Engineer: The binder covers an arginine-rich surface of a type-4 uracil-DNA glycosylase from the Terrabacteria group, spanning strands, helices and the adjoining loops.

The target sequence is: MDSLFDVLEEENREERLAEVARQVSVCTRCDLARTRTNTVFGTGDPYSPLMLIGEGPGENEDASGLPFVGRAGKLLDDILAAVNLTREQIYLTNVVKCRASEELNGRIRNRQPNAKEIRACNPYLQAQLETIKPKVILCLGAPAARTVIDPNFKITRDRGKWYRAHGAQAMATFHPAYILRQRGEELRQTKLQVWQDIQNVYAEYEKVLES

The starting minibinder, 72 residues long, is: MKSLREKAEEGLESIEEYQDELEEAFKKKGLDYIFYDILDQLMEIKENPENFSEEDFKGAIEDFVELVKRLD

Here is the predicted structure of the unmutated complex.
Amino acid sequence: MDSLFDVLEEENREERLAEVARQVSVCTRCDLARTRTNTVFGTGDPYSPLMLIGEGPGENEDASGLPFVGRAGKLLDDILAAVNLTREQIYLTNVVKCRASEELNGRIRNRQPNAKEIRACNPYLQAQLETIKPKVILCLGAPAARTVIDPNFKITRDRGKWYRAHGAQAMATFHPAYILRQRGEELRQTKLQVWQDIQNVYAEYEKVLES
Amino acid sequence: MKSLREKAEEGLESIEEYQDELEEAFKKKGLDYIFYDILDQLMEIKENPENFSEEDFKGAIEDFVELVKRLD
Repeated sequence: MDSLFDVLEEENREERLAEVARQVSVCTRCDLARTRTNTVFGTGDPYSPLMLIGEGPGENEDASGLPFVGRAGKLLDDILAAVNLTREQIYLTNVVKCRASEELNGRIRNRQPNAKEIRACNPYLQAQLETIKPKVILCLGAPAARTVIDPNFKITRDRGKWYRAHGAQAMATFHPAYILRQRGEELRQTKLQVWQDIQNVYAEYEKVLES
Repeated sequence: MKSLREKAEEGLESIEEYQDELEEAFKKKGLDYIFYDILDQLMEIKENPENFSEEDFKGAIEDFVELVKRLD
């Protein structure tokens, strides 16, 4: 009995995600709908046990409709390649699906999504989590960690540790954009911390694949 | 005459000299994300100057100056 429902659920995973993506593409649940160019739902393997969750789209992501395609996204690719992972082996998304921006001197600047926007977008992240049922989650940055793991999460204190969230083993590390902003010795230390974190995540990912 | 790459590099170096103080001040005002967006653009200009114009650099500096004025 349960196995039939499980089989049907698994066979429909792509269709379920495609339906949520269609809902996102026309969403007006928050004010970001007025300023985005494209929504950015997610990409990768919906059957992967590993899901990476970032903050939200920047300018390049907004223009293309794809997550992590700017400078931070290119660095993320290097981080994944260091443990022999590609985007096609994971599922990659953000806590909000629309670019958060504001105007300064007639130019549009990225900003952090606020709590109201994250709450409005959260049902889509929950649908992705419930559909994909990852075994391992890696949160990229504090907004993702606070949304997925613990609202009181402090990235510098709490990264690199394992937590239970959404039926998965969850860890947070620094967002690639944070790495890009570091200098000198702080950059070296930040890179080492992220390297340790991604190795631990990869080890857990491989354990799940073997089971 | 300085290249766009050199201008962006010098701008970044000047800001980086005070970056810890600026980050703290902007965070208190909720302006730290815009500050980082401006820094990210300057880094892009430094790394890929062929994709940007002098107006892009000038705009980033003008935006930084405006952001600093909001600390008052």

How do they meet?

Analyst: All structures and binding effects here are computed, not measured. Binder helix 1 reaches target R183, helix 2 runs past target R71, R109, N110 and R181, and helix 3 faces target L104, N105, R107 and R109. Each variant is compared with the template, the best design so far.

Engineer: What does K27E/Y36H/M43L/K58E do to the binder?

Analyst: Y36 rests against target R181 and M43 against target R71, while neither lysine has a lasting contact. The variant is expected to make little difference, so the template stays. H36 hydrogen-bonds to target R181, but L43 only grazes the surface and binder E47 loses its salt bridge to target R71. Gains and losses may cancel.

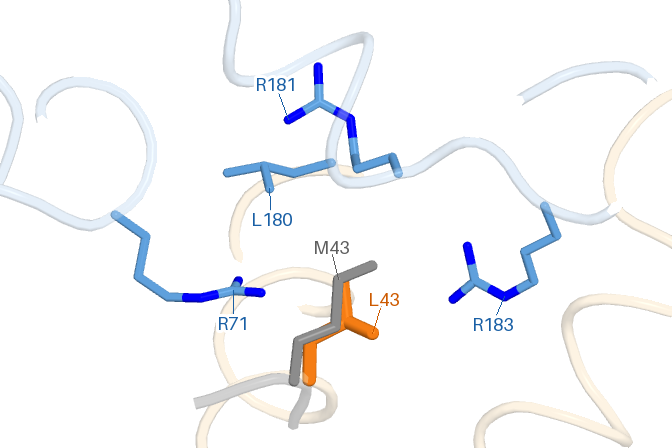
M43L is shown near target R71, L180, R181 and R183, with the old side chain gray, the new one orange and target residues blue. Throughout, dashed lines are the polar contacts of just the one model drawn; the description keeps to bonds found in a majority of the models.

Engineer: And D37E/E47L/L67I/R70V?

Analyst: D37, in helix 2, forms a salt bridge with target R109 and hydrogen-bonds to target N110, including its backbone. E47 pairs with target R71, and binder L67 and R70 brush target L104. This set is expected to hurt badly. E37 still reaches N110 but loses the backbone bond and the R109 bridge, and L47 cannot pair with R71. The lost charge pairs are a plausible cause, though no substitution is isolated.

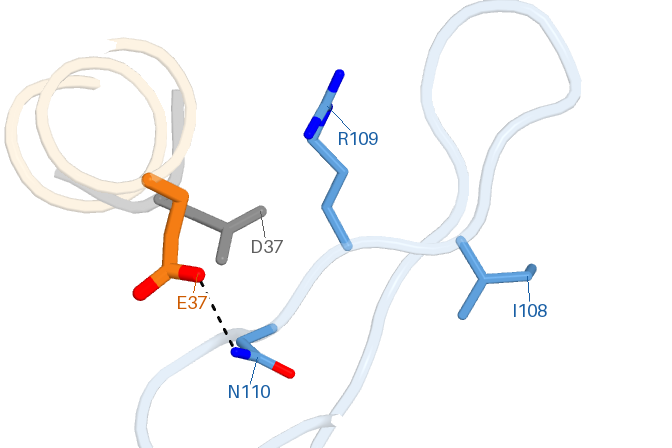
D37E is shown with target I108, R109 and N110.

Engineer: What about Y36Q/Q41E/E47W/D63S?

Analyst: Y36, Q41 and E47 contact target R181, R109 and R71, respectively. D63, in helix 3, bridges target R107 and R109, hydrogen-bonds to target N105 and touches target L104. Together the changes are expected to hurt greatly. No reliable binding arrangement emerges, so there are no new contacts to interpret.

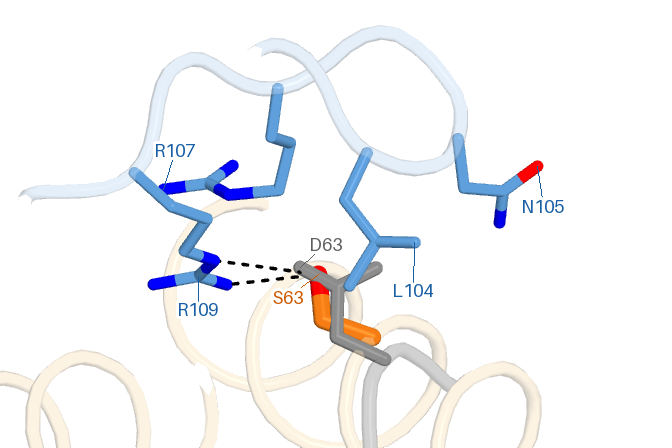
D63S appears beside target L104, N105, R107 and R109.

Engineer: What does D63M do alone?

Analyst: It replaces the aspartate between target R107 and R109, and is expected to hurt severely. The binder's placement becomes uncertain. Methionine is uncharged, so it presumably cannot hold two neighboring arginines as a carboxylate does.

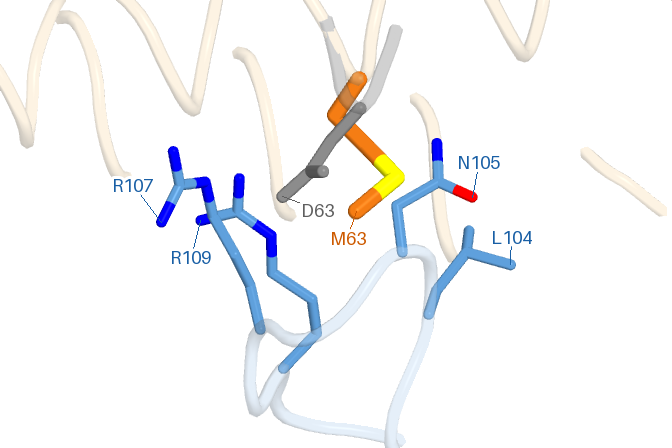
D63M is drawn with target L104, N105, R107 and R109.

Engineer: And D63Q?

Analyst: The same salt bridges and the bond to target N105 are at stake. Glutamine is also expected to hurt a great deal. It hydrogen-bonds to target R109 and the backbone of target L104 and R107, but the bridges vanish, and binder G59 and E62 lose their polar contacts. Neutral hydrogen bonds seem a poor replacement for the charge.

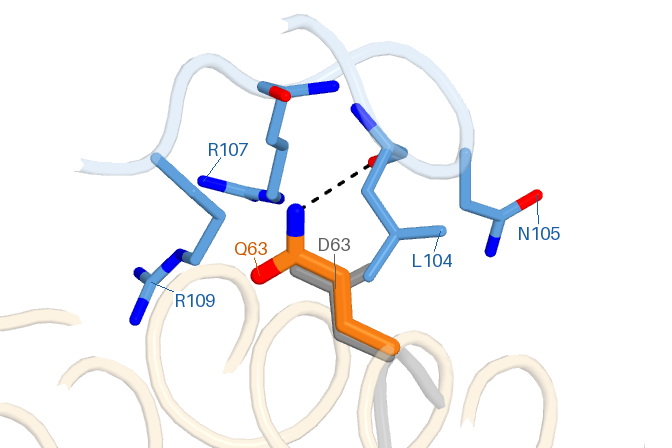
D63Q is shown among target L104, N105, R107 and R109.

Engineer: How does Y33G fare?

Analyst: Y33, in helix 2, lies against target E55, R111 and Q112. Removing its ring is expected to help, and this variant becomes the template. G33 only skims target N110, R111 and Q112, so the contacts don't explain the gain. Perhaps the tyrosine crowds that loop.

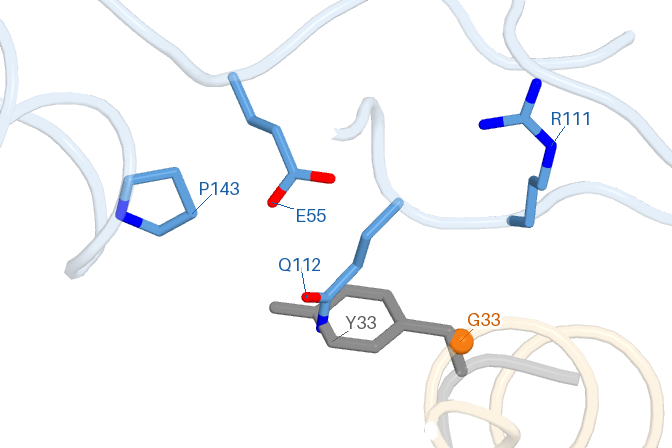
Y33G is shown with target E55, R111, Q112 and P143.

Engineer: What about E16Y/M43L/E44D/I61V?

Analyst: In this template, E16 forms a salt bridge with target R183, M43 touches target R181, and E44 pairs with target R71. I61 has no lasting target contact. The combination is expected to help, and all four are carried forward. Y16 lies against R183 and hydrogen-bonds to the R181 backbone. L43 stays on R181, joined by binder L39, while D44 touches R71 without the bridge. A closer fit around R181 may be responsible, but no single substitution can take the credit.

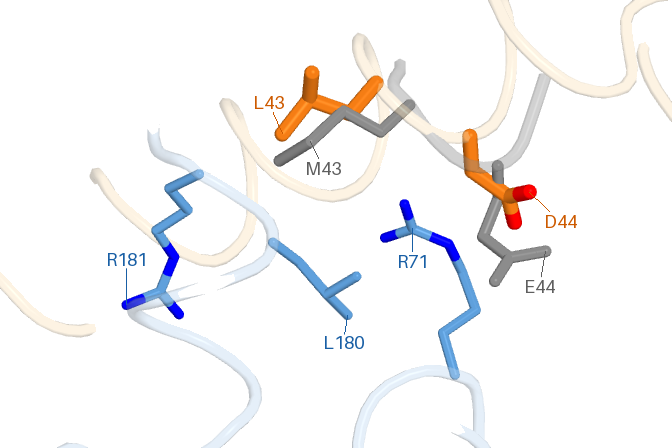
M43L and E44D appear with target R71, L180 and R181.

Engineer: And Y36F?

Analyst: Y36 leans on target R181 from helix 2. The substitution is expected to be neutral, and the template keeps tyrosine. F36 makes the same contact, suggesting that the hydroxyl adds little.

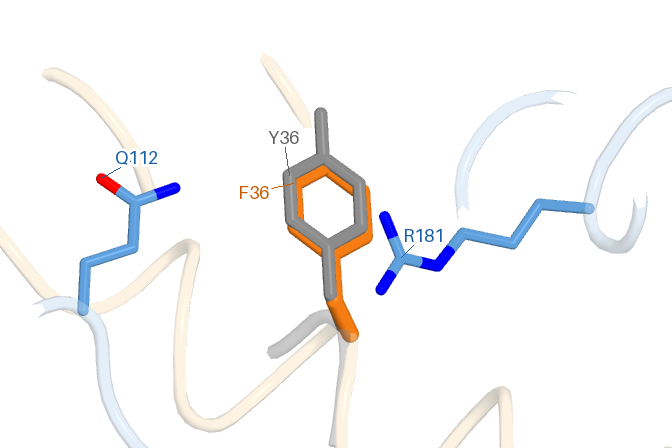
Y36F is drawn beside target Q112 and R181.

Engineer: What happens with E13V/I38N/E62A/R70E?

Analyst: Binder E13 pairs with target R183, and binder R70 with target E102. I38 sits against target R109, and the backbone of E62 bonds to target N105. These changes are expected to hurt heavily. The variant has no dependable placement. Lost salt bridges, lost nonpolar packing and an acid facing E102 could all contribute.

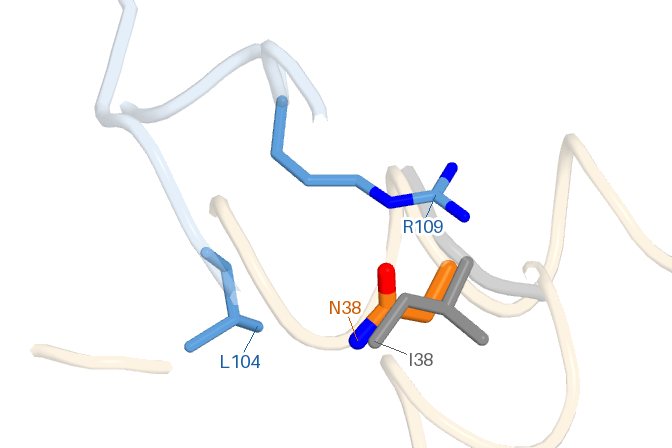
I38N is shown near target L104 and R109, with the variant laid onto the template's pose.

Engineer: What about D63S by itself?

Analyst: D63 still bridges target R107 and R109 and bonds to target N105. Serine is expected to hurt sharply. It makes only a hydrogen bond to R109, and binder E62 loses its bond to N105. A small neutral side chain probably cannot engage both arginines.

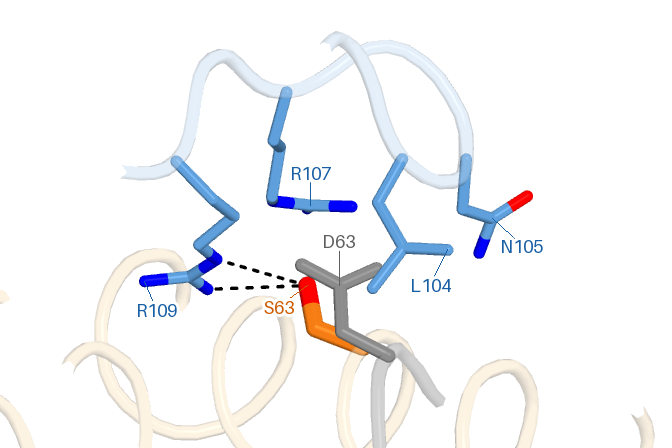
D63S is shown with target L104, N105, R107 and R109.

Engineer: And G59N?

Analyst: G59, in helix 3, is in faint contact with target R107 and R109. No real change is expected, so glycine stays. N59 touches and hydrogen-bonds to R107, while binder Y16 loses its bond to the target R181 backbone, possibly offsetting the gain.

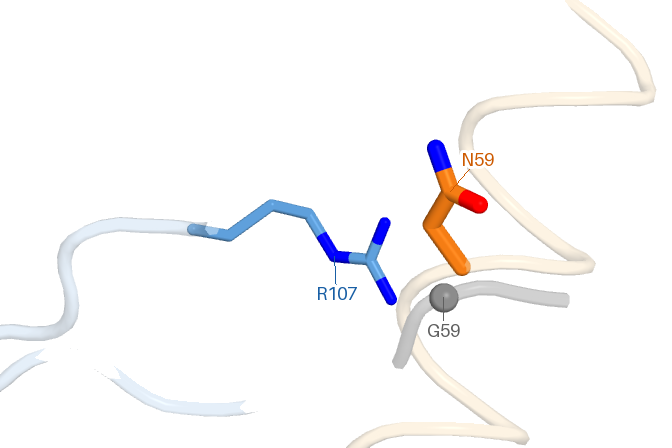
G59N appears next to target R107.

Engineer: How about Y16H?

Analyst: Y16, in helix 1, rests on target R183 and bonds to the backbone of target R181. Histidine is expected neither to help nor to hurt, leaving the template as it is. H16 stays against R183 and hydrogen-bonds to it through both side chain and backbone, which may compensate for the lost bond.

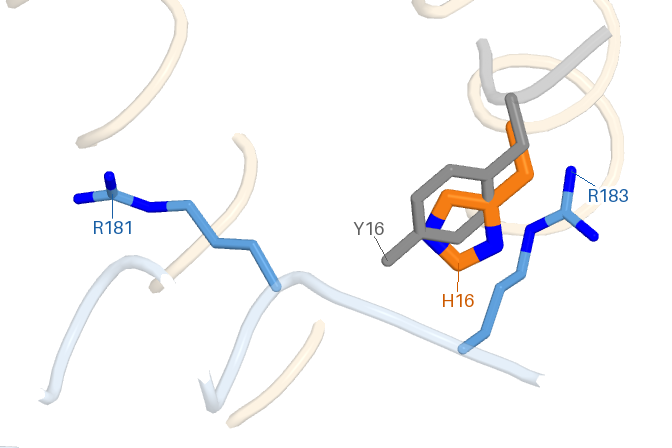
Y16H is drawn with target R181 and R183.

Engineer: What does D32K/L43Y/D63E/E66L do?

Analyst: D32 hydrogen-bonds to target Q112, L43 touches target R181, D63 bridges target R107 and R109, and E66 meets target L104. The set is expected to hurt badly, and the bound arrangement is uncertain. Glutamate keeps the charge at 63 and may simply be too long, but the other substitutions could equally be to blame.

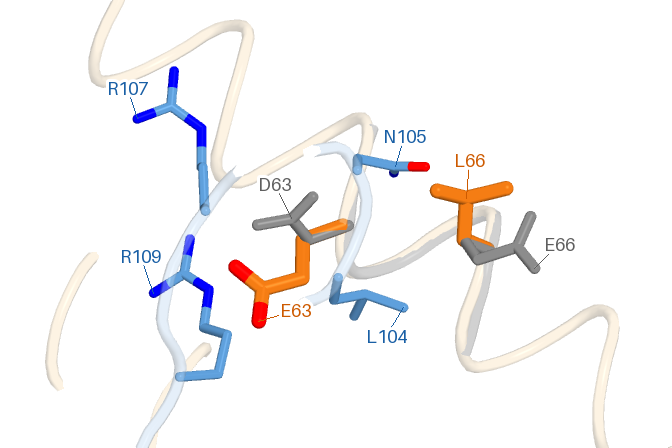
D63E and E66L are shown near target L104, N105, R107 and R109, with the variant laid onto the template's pose.

Engineer: And D63Y?

Analyst: This puts a ring where aspartate meets target L104, N105, R107 and R109. It is expected to hurt severely, with no trustworthy placement. Bulk may matter, but lost charge is what it shares with methionine, glutamine and serine.

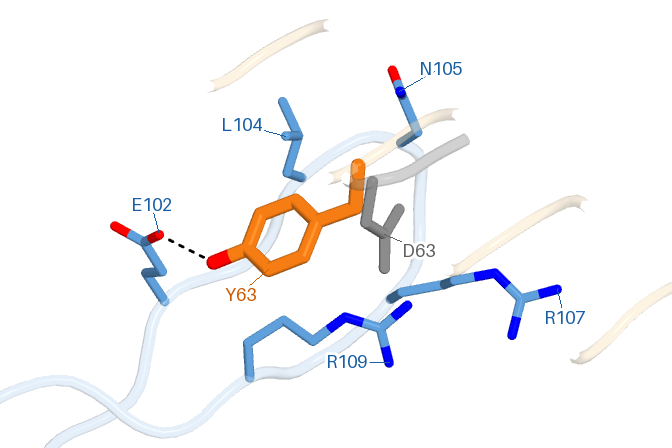
D63Y appears among target E102, L104, N105, R107 and R109.

Engineer: What about L39F?

Analyst: L39, in helix 2, touches target R181. Phenylalanine is expected to help, and it joins the template. F39 has the same partner, so the gain may come from a broad, flat ring fitting the arginine better.

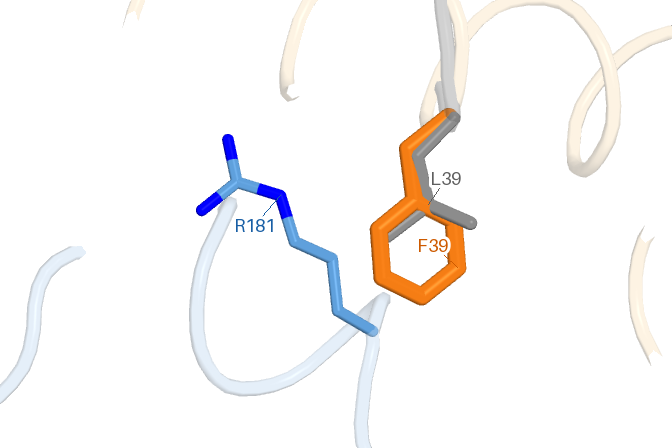
L39F is shown beside target R181.

Engineer: And Y16I?

Analyst: Y16 still lies against target R183 and bonds to the target R181 backbone. Isoleucine is expected to hurt, so tyrosine stays. I16 touches R183 but lacks the hydrogen bond, and binder E13 loses its bridge to R183. Since histidine is tolerated, this position seems to prefer a ring with a polar group.

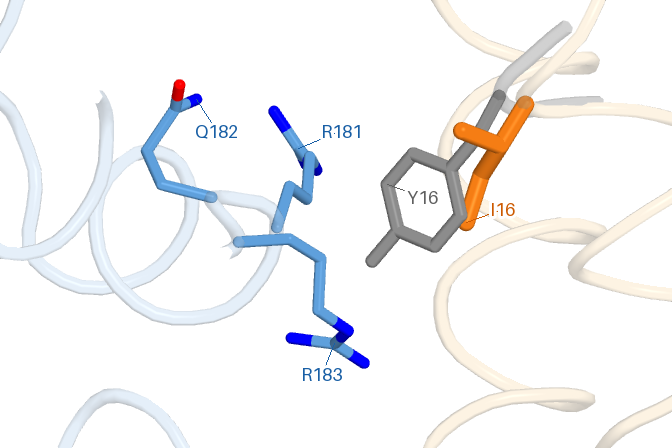
Y16I is drawn with target R181, Q182 and R183.

Engineer: Which design comes out best overall?

Analyst: The one carrying E16Y/Y33G/L39F/M43L/E44D/I61V, predicted to be far better than the start. Its interface is modelled with confidence, and here binder D44 does form a salt bridge with target R71.

Its sequence is: MKSLREKAEEGLESIYEYQDELEEAFKKKGLDGIFYDIFDQLLDIKENPENFSEEDFKGAVEDFVELVKRLD

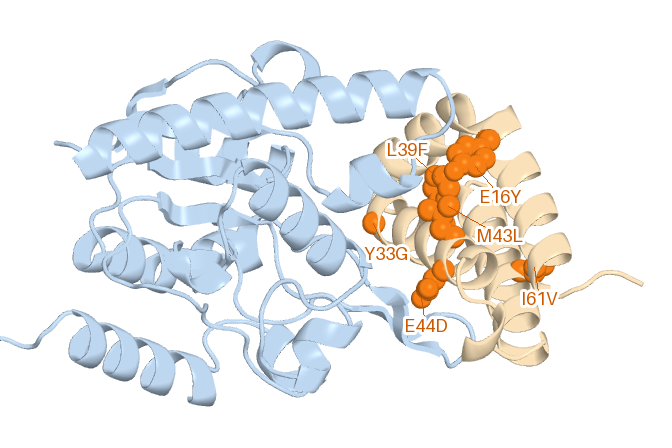
The final complex shows the target in pale blue and the binder in pale orange, with side chains that differ from the start as orange spheres.

Engineer: What does this target want from a binder?

Analyst: The predictions favor well-placed acids facing its arginines. The clearest is binder D63, between target R107 and R109. Binder D37 also appears important at target R109 and N110, though it changes only in combination. Binder E13, D40, D44, E47 and E62 supply further salt bridges, and binder R70 pairs with target E102.

Around target R181 and R183, they favor rings on the binder: phenylalanine at 39, tyrosine or histidine at 16, and tyrosine or phenylalanine at 36. At binder position 33, they prefer glycine to tyrosine despite its lighter contact. They argue against isoleucine at 16, against disturbing several salt bridges at once and, most consistently, against an uncharged side chain at 63.